Reading a nanobody interface on a histidine phosphatase family protein

Our starting design is a 121-residue nanobody, modelled against one helical face of a histidine phosphatase family protein from a Chitinophagaceae bacterium. Every structure here, and every rise or fall in binding, comes from computation and has not been checked by experiment. Numbering runs sequentially along each chain rather than following an antibody scheme.

The target, possibly one domain of the protein: MKYAISFCFCLMLLGVKAQTTTIILLRHAEKDTTQQTAMMKANPPLTAAGELRASKLLTVLKAYRPDIIYSTNFTRTKATVTPLAQKFNKEIQLYDAKDLVKFAAELEAQKGKTMVVAGHSNTTPALVNLLIKQTKYKDLPDSIYNKFWIVTITNGVATEQVVEY

The starting nanobody: QVQLVESGGGLVQPGGSLRLSCAASGITNSQYVVGWYRQAPGKQRELVARSTSFGITRYADSVKGRFTISRDNDKSTVYLQMNSLKPEDTAVYYCNIVLFPSGSSKYQTSWGQGTQVTVSS

Backbone model:
């Protein structure tokens, strides 16, 4: 008589907890277009308004504790996340915006982490689209500095929201 | 209304020192960016020094190591200590503040009337 089959399948639900990966993606803050040297025109710093907006991230992101802070290798992107990096004692990690497919996979692989990513008007929405697996967002207009995305990934399912700040 | 009043300018010999003060009133924000700018005759206004509420500072290359921006939040006052002054530092010096009005994503900029600094050999 065969009566010992059904008990083993109830254990697969024990101790499984979904991890949520949180990725906060933003364009650099207001850049200074008044620079006169070729080097500074190619890599402008933030304006006073841009530095104020970078500091505002400390307030608007107060509910989050970044595990990792990423930036492209430009003065303006690094400066945008410098207040956060100083608050959490994090070294800014550089990424290469030429291979966003690879970088999106790196972000997705870091399960349960909270990450902040500074980029550009074109690369930031492109990275969001890769993470949500949709072609939903276009490049930001050059004049728009006051928005960021929060992408959350749970069990491989991504959702996003746009925050004005 | 934010109002800014500069003081501490004057005539000084090369190699001398001055301390500029900027008394601010009407600020209700805890976060704002303060700065000093200068304008010489026939030239564009240029950044001299800038400071955030979290202590991030920036200086023009021409003044690094000679000028220091500081602030006294209790007195709502911003300072520019200017050491080793040169004739090239002769200008009208302006204090400025940038802030977000409550609930706004658009910043506002306020300027003082300026104080003259003259470095004459």
């Amino acid at each position: 008589m065969k009566y010992a089959i059904s008990f083993c399948f109830c254990l697969m639900l024990l101790g499984v907890k979904a991890q949520t990966t949180t990725i906060i993606l933003l364009r650099h803050a207001e850049k200074d277009t008044t620079q006169q040297t070729a080097m500074m025109k190619a890599n402008p710093p933030l304006t006073a308004a841009g530095e104020l907006r970078a500091s505002k991230l400390l307030t608007v992101l107060k509910a989050y504790r970044p595990d990792i802070i990423y930036s492209t290798n430009f003065t303006r992107t690094k400066a945008t996340v410098t207040p956060l990096a100083q608050k959490f004692n994090k070294e800014i990690q550089l990424y290469d915006a030429k291979d966003l497919v690879k970088f999106a996979a790196e972000l997705e692989a870091q399960k349960g982490k909270t990450m902040v990513v500074a980029g550009h008007s074109n690369t930031t929405p492109a990275l969001v689209n890769l993470l949500i697996k949709q072609t939903k967002y276009k490049d930001l207009p050059d004049s728009i500095y006051n928005k960021f995305w929060i992408v959350t990934i749970t069990n491989g399912v991504a959702t996003e929201q746009v925050v004005e700040y | 209304q934010v109002q800014l009043v500069e003081s501490g300018g004057g005539l000084v010999q090369p190699g001398g020192s001055l301390r500029l003060s900027c008394a601010a009133s009407g600020i209700t924000n805890s976060q704002y960016v303060v700065g000093w700018y200068r304008q010489a005759p026939g030239k564009q206004r240029e950044l001299v020094a800038r400071s955030t509420s979290f202590g991030i500072t920036r200086y023009a290359d021409s003044v690094k190591g000679r000028f220091t921006i500081s602030r006294d939040n209790d007195k709502s006052t911003v300072y520019l200590q200017m050491n080793s002054l040169k004739p090239e530092d002769t200008a009208v010096y302006y204090c400025n503040i940038v802030l977000f009005p409550s609930g706004s994503s658009k910043y506002q900029t306020s300027w003082g009337q300026g104080t003259q600094v003259t470095v004459s050999s």

All three binding loops take part. In CDR1, Val33 rests on target Ala48 and Leu52. In CDR2, Arg50 forms a salt bridge with target Glu51, while Phe54 and Ile56 lie around target Ser55, Leu58, Pro83 and Gln86. CDR3 runs from target Ala49 past Lys56 to Asn146. Each candidate adds mutations to the parent, meaning the best nanobody so far.

1. We begin with p.Arg50Ser and p.Phe100Leu. Besides bridging to target Glu51, Arg50 touches Ala48 and hydrogen-bonds to the Leu46 backbone; Phe100 covers target Leu52, Arg53 and Lys56. With these engineered in, the target is predicted to find a far looser partner. No reliable placement emerges. Removing a charge and an aromatic ring together may undo the anchoring, though we cannot divide the blame.

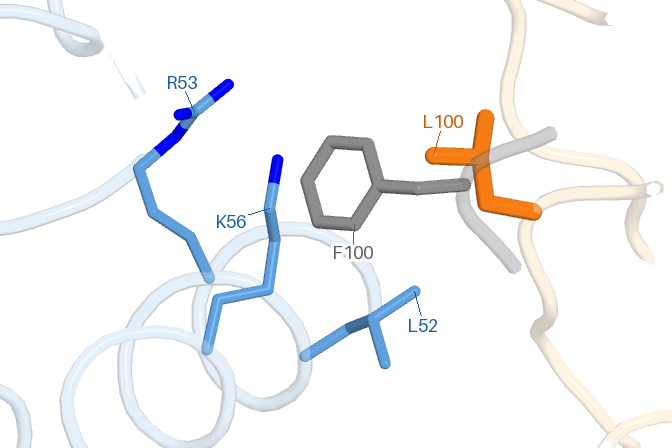
The p.Phe100Leu site beside target Leu52, Arg53 and Lys56, with the old side chain gray, the new one orange and target residues blue. These views use one predicted model apiece and draw its polar contacts as dashes; the text goes by what most predictions agree on, which may be fewer bonds.

2. Next, p.Arg50Thr replaces the same arginine, and p.Phe54Ser replaces the ring lying on target Ser55 and Leu58. The computed binding call is a large loss. Thr50 only grazes target Ala48 and Glu51, and Ser54 finds no lasting contact. Both side chains are probably too short, and threonine cannot supply a salt bridge.

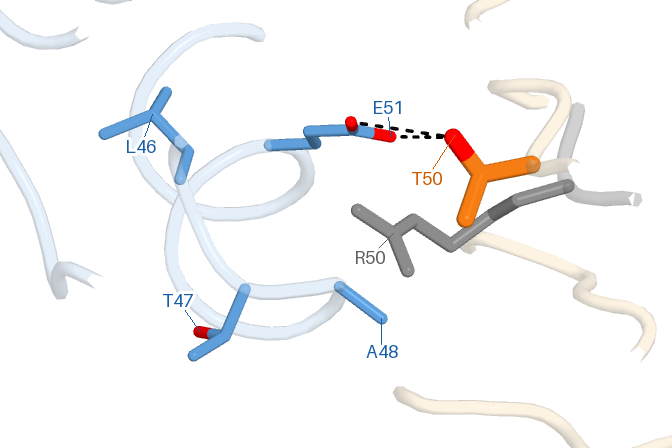
The p.Arg50Thr site with target Leu46, Thr47, Ala48 and Glu51.

3. Now take p.Val33Ile and p.Tyr107Arg. Val33 sits on target Ala48 and Leu52, and Tyr107 on target Ala49. Judged against the parent, the modelled hold is much looser. The nanobody has no dependable position, so contacts explain little; extra bulk or a charge may suit this nonpolar patch poorly.

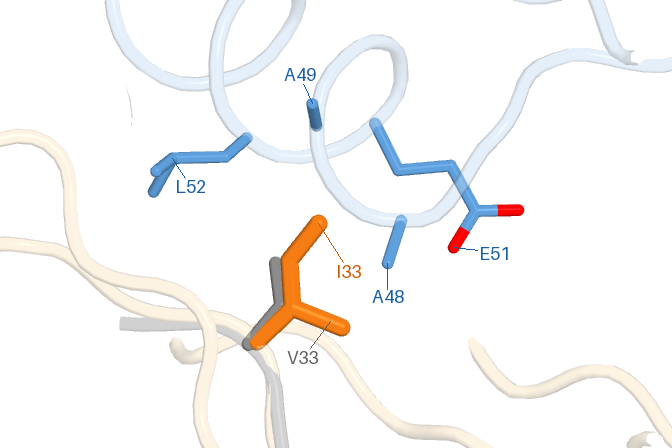
The p.Val33Ile variant laid onto the parent's pose, with target Ala48, Ala49, Glu51 and Leu52.

4. Here we have p.Tyr32Met and p.Ser104Trp. Tyr32 brushes target Leu52, and Ser104 hydrogen-bonds through its backbone to target Lys56. Adding these should make binding weaker. Met32 remains peripheral. Trp104 reaches target Lys56, Val60 and Tyr165, but its backbone bond goes, as do its neighbor Ser105's bonds to target Arg53 and Asn146. The large ring plausibly buys surface by displacing the loop.

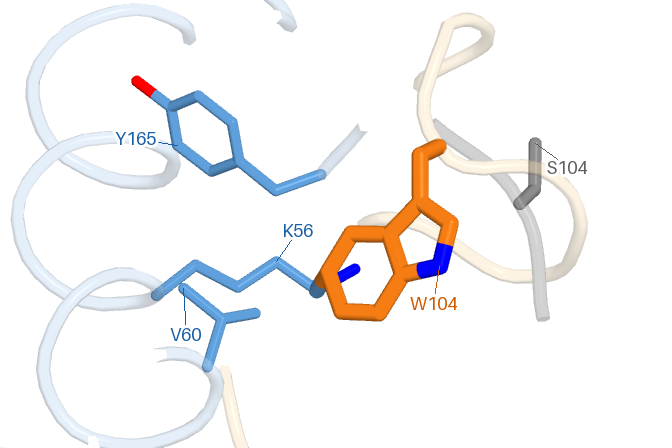
The p.Ser104Trp site with target Lys56, Val60 and Tyr165.

5. Consider p.Ser105Thr with p.Tyr107Gly. Ser105 hydrogen-bonds to target Asn146 and, through its backbone, to Arg53; Tyr107 covers target Ala49. Relative to the parent, predicted binding deteriorates sharply. The nanobody shifts, Thr105 merely skims target Ala49 and Arg53, and Gly107 has no steady partner. Glycine removes a ring and adds flexibility, which could unsettle CDR3.

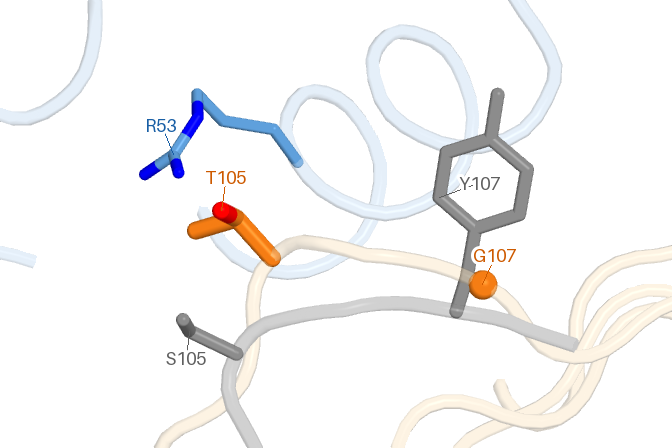
The p.Ser105Thr and p.Tyr107Gly sites near target Arg53, with the parent laid onto the candidate's pose.

6. This candidate carries p.Phe54Tyr and p.Leu99Tyr. Phe54 lies against target Ser55 and Leu58, while Leu99 grazes target Leu52. It is predicted to stick better than the parent, and both mutations carry forward. Tyr54 contacts target Leu58, Pro83, Gln86 and Lys87, hydrogen-bonding to the backbones of Pro83 and Lys87, although Arg50 loses its bond to target Leu46. Tyr99 stays marginal. A ring with an added hydroxyl is the likelier contributor, but it is not tested alone.

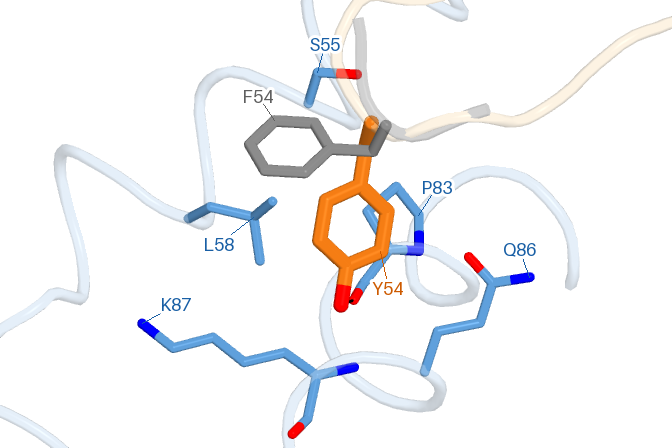
The p.Phe54Tyr site with target Ser55, Leu58, Pro83, Gln86 and Lys87.

7. On that parent we try p.Val33Ile and p.Ile56Thr. Val33 now touches target Ala48, Glu51 and Leu52; Ile56 leans on target Pro83 and Gln86. The target is expected to find this a looser partner. Ile33 keeps the same neighbors, whereas Thr56 loses steady contact. Giving up nonpolar surface beside the proline is one plausible cost.

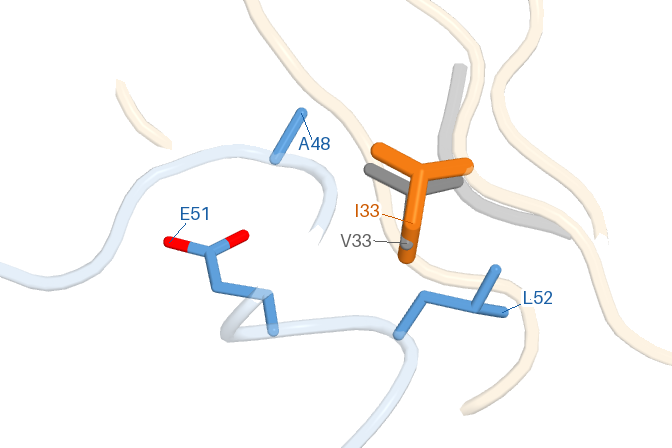
The p.Val33Ile site with target Ala48, Glu51 and Leu52.

8. We turn to p.Arg50Leu and p.Tyr54Lys. Arg50 pairs with target Glu51, and Tyr54 lies between target Leu58 and Lys87. The predicted call for binding is a heavy loss. The nanobody docks differently: Lys54 now bridges to target Glu51 and contacts Leu46, Thr47 and Ala48, while Leu50 drifts toward target Pro83. The glutamate seems to attract the relocated positive charge, at the expense of the original fit.

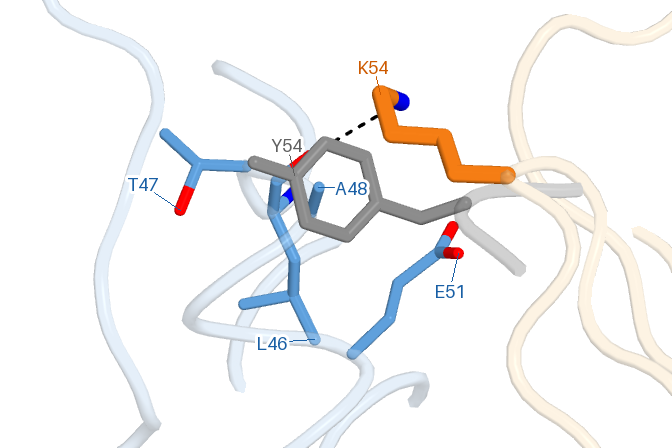
The p.Tyr54Lys site with target Leu46, Thr47, Ala48 and Glu51, the parent laid onto the candidate's pose.

9. Next come p.Arg58Tyr and p.Val98Pro. In this parent, binder Arg58 also forms a salt bridge with target Glu51, and Val98 touches target Ala49. Against the parent, the computed hold is far looser. Tyr58 makes no steady contact, while Pro98 spreads over target Ala48, Ala49 and Leu52. The missing charge, or proline's constraint on the backbone, may outweigh that wider contact.

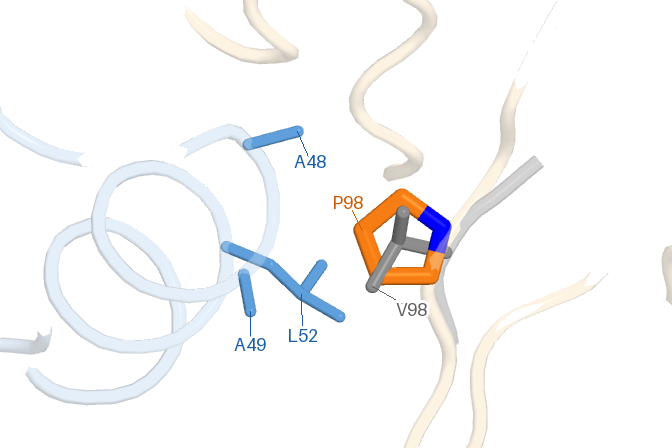
The p.Val98Pro site with target Ala48, Ala49 and Leu52.

10. Now p.Phe100Trp joins p.Tyr107Arg. Phe100 spans target Leu52, Arg53 and Lys56, and Tyr107 rests on target Ala49. The pair should make binding much weaker, according to the prediction. No trustworthy complex appears. Arg107 accompanies this result a second time, which casts suspicion on it, though tryptophan could also be too large for its site.

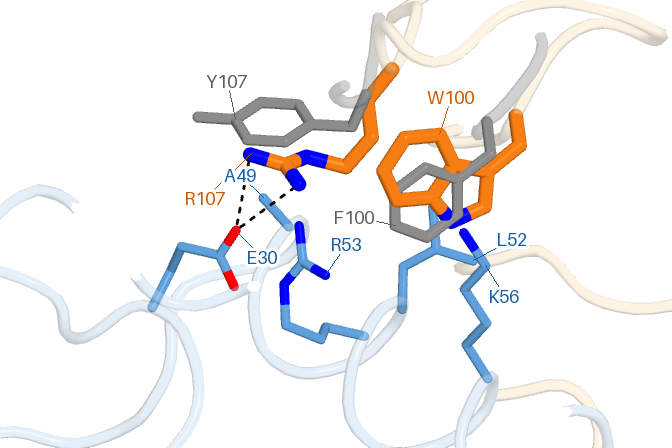
The p.Tyr107Arg and p.Phe100Trp sites with target Glu30, Ala49, Leu52, Arg53 and Lys56.

11. Take p.Arg50Ala with p.Tyr54Phe. Arg50 engages target Ala48 and Glu51; Tyr54 bonds to the target backbone at Pro83 and Lys87. Modelled binding deteriorates greatly relative to the parent, and the nanobody's position becomes uncertain. Since the starting design docks with Phe54, losing the arginine is the stronger suspect.

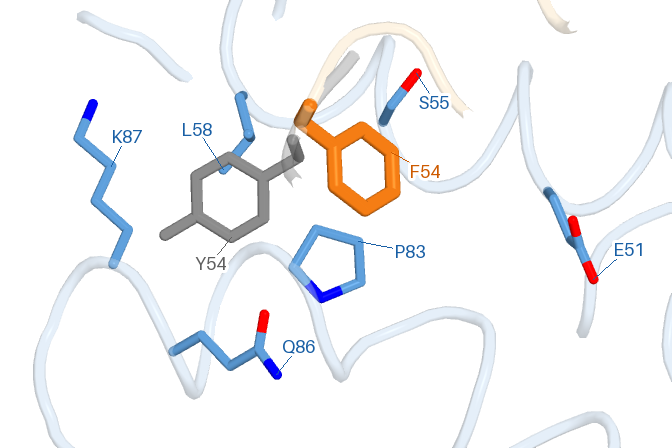
The p.Tyr54Phe site with target Glu51, Ser55, Leu58, Pro83, Gln86 and Lys87.

12. Here the mutations are p.Arg58Lys and p.Ser105Thr. Binder Arg58 pairs with target Glu51, and Ser105 bonds to target Arg53 and Asn146. This nanobody is expected to stick better than the parent, and takes its place. Lys58 preserves the salt bridge. Thr105 keeps serine's bonds and adds contact with target Glu164 and Tyr165, plausibly through its extra methyl group. Either mutation may contribute, but threonine's showing here points to Gly107 as the trouble in candidate 5.

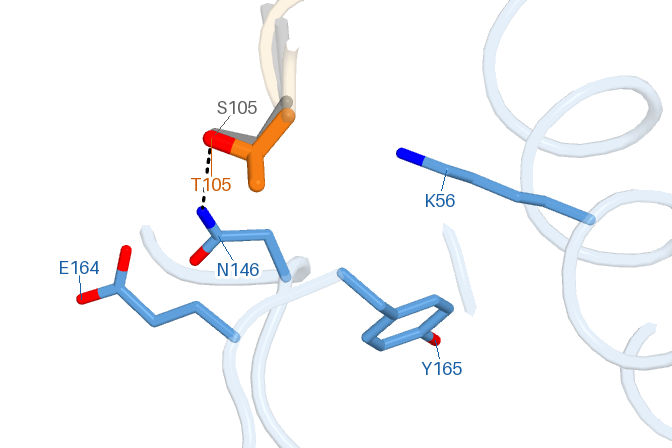
The p.Ser105Thr site with target Lys56, Asn146, Glu164 and Tyr165.

13. We move to CDR1 with p.Gln31Leu and p.Val34Met. Gln31 hydrogen-bonds to target Thr59, while Val34 has no regular target contact. The target is predicted to find an essentially unchanged partner, so the parent stays. Leu31 settles against target Leu52, Ser55 and Lys56, and Met34 remains outside the interface. Nonpolar contact may roughly repay the lost hydrogen bond.

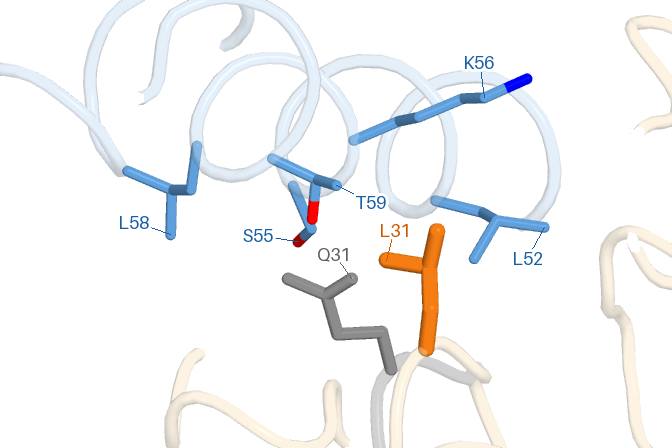
The p.Gln31Leu site with target Leu52, Ser55, Lys56, Leu58 and Thr59.

14. Consider p.Thr52Arg and p.Phe100Val. Binder Thr52 sits against target Glu51, and Phe100 covers target Leu52, Arg53 and Lys56. The computed call is a large loss of binding, with no credible docking to inspect. Arginine might crowd a glutamate that already has positive partners, and valine offers much less surface than phenylalanine.

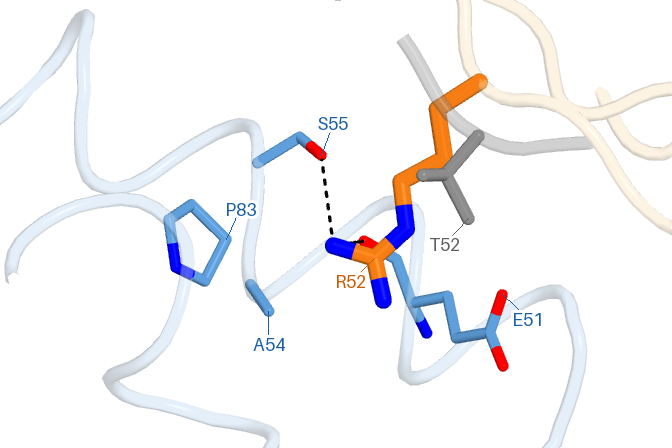
The p.Thr52Arg site with target Glu51, Ala54, Ser55 and Pro83.

15. Next are p.Ser104Asn and p.Thr105Val. Ser104 makes its backbone bond to target Lys56; Thr105 engages target Arg53, Asn146, Glu164 and Tyr165. Compared with the parent's, the predicted hold is looser. Asn104 only brushes target Lys56. Val105 retains target Arg53 and Tyr165 but loses Asn146 and Glu164. Valine has threonine's shape without its hydroxyl, suggesting that group matters, although the change at 104 may share the cost.

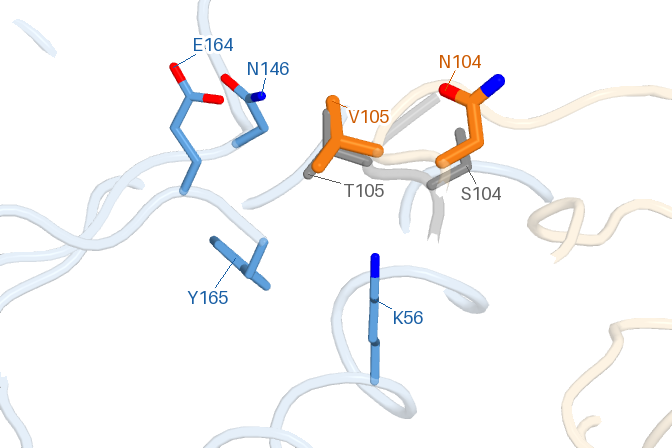
The p.Thr105Val and p.Ser104Asn sites with target Lys56, Asn146, Glu164 and Tyr165.

16. Now p.Val33Ile is paired with p.Thr105Tyr. Val33 contacts target Ala48, Glu51 and Leu52, and Thr105 reaches from target Arg53 to Asn146, Glu164 and Tyr165. Adding them is expected to make binding far weaker. Ile33 again keeps valine's contacts, while Tyr105 loses target Asn146 and Glu164. Its hydroxyl probably sits too far out to replace threonine's, though a hidden cost from isoleucine remains possible.

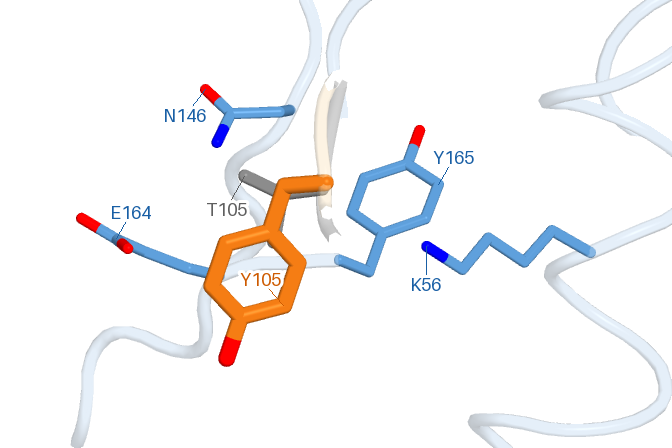
The p.Thr105Tyr site with target Lys56, Asn146, Glu164 and Tyr165.

17. This candidate has p.Tyr54Arg and p.Tyr99Phe. In the present parent, Tyr54 rests on target Ser55 and Pro83, and Tyr99 grazes target Leu52. Relative to that parent, computed binding deteriorates. Arg54 trades those contacts for target Leu58, while Phe99 stays peripheral. A flexible, charged chain may fill this site less well than a flat ring.

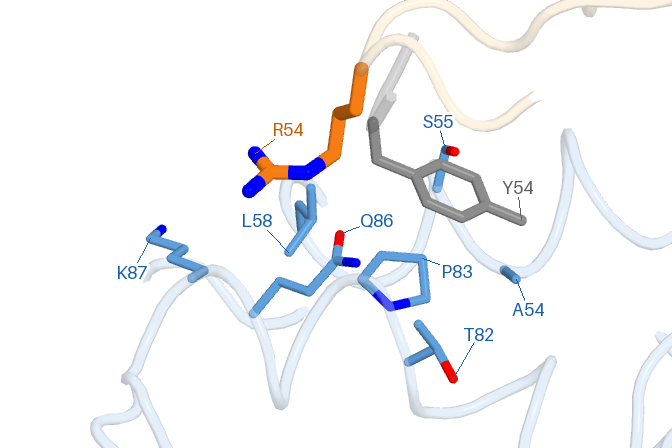
The p.Tyr54Arg site with target residues including Ser55, Leu58, Pro83 and Lys87.

18. With p.Tyr54Val and p.Tyr99Gly, we replace the ring on target Ser55 and Pro83 and the one skimming target Leu52. This nanobody is predicted to stick worse than the parent. Val54 makes only glancing contact with target Ser55, Leu58 and Pro83, and Gly99 remains marginal. Valine likely lacks the reach, and glycine may also loosen CDR3.

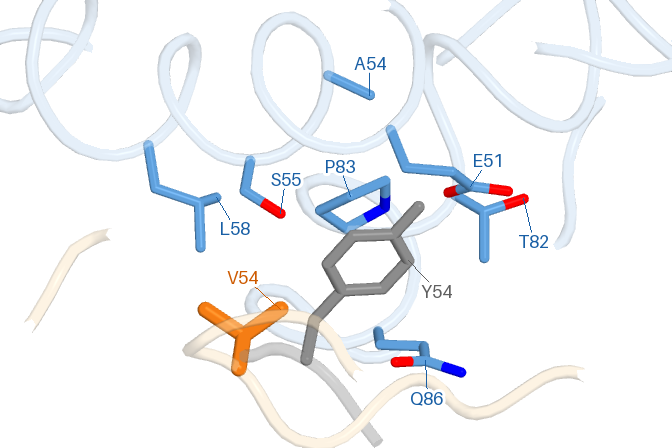
The p.Tyr54Val site with target residues including Ser55, Leu58, Pro83 and Gln86.

The best design overall is candidate 12, carrying p.Phe54Tyr, p.Arg58Lys, p.Leu99Tyr and p.Ser105Thr. Its interface is modelled with confidence, and it is predicted to bind better than the start.

Its sequence: QVQLVESGGGLVQPGGSLRLSCAASGITNSQYVVGWYRQAPGKQRELVARSTSYGITKYADSVKGRFTISRDNDKSTVYLQMNSLKPEDTAVYYCNIVYFPSGSTKYQTSWGQGTQVTVSS

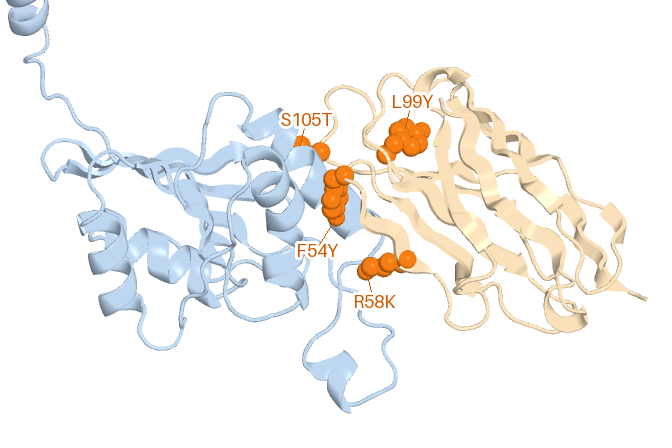
The whole final complex, with the target pale blue, the binder pale orange and side chains that differ from the start as orange spheres.

So what does this target want? Because mutations come in pairs, each preference is an inference. The predictions favor positive charges facing target Glu51: arginine at binder position 50, and lysine or arginine at 58. They favor covering target Ala48, Ala49 and Leu52 with the nanobody's Val33, Val98, Phe100 and Tyr107. Toward target Ser55 and Pro83, they favor an aromatic ring at binder position 54, preferably tyrosine, with Ile56 kept nearby.

Within CDR3, they favor serine at 104 and a small hydroxyl-bearing side chain at 105, preferably threonine, to maintain bonds to target Lys56, Arg53 and Asn146. Binder positions 31 and 34 appear more forgiving. The predictions discourage removing the charges beside target Glu51, replacing the rings at 100 and 107, putting small or charged residues at 54, and adding bulk at 33, 104 or 105.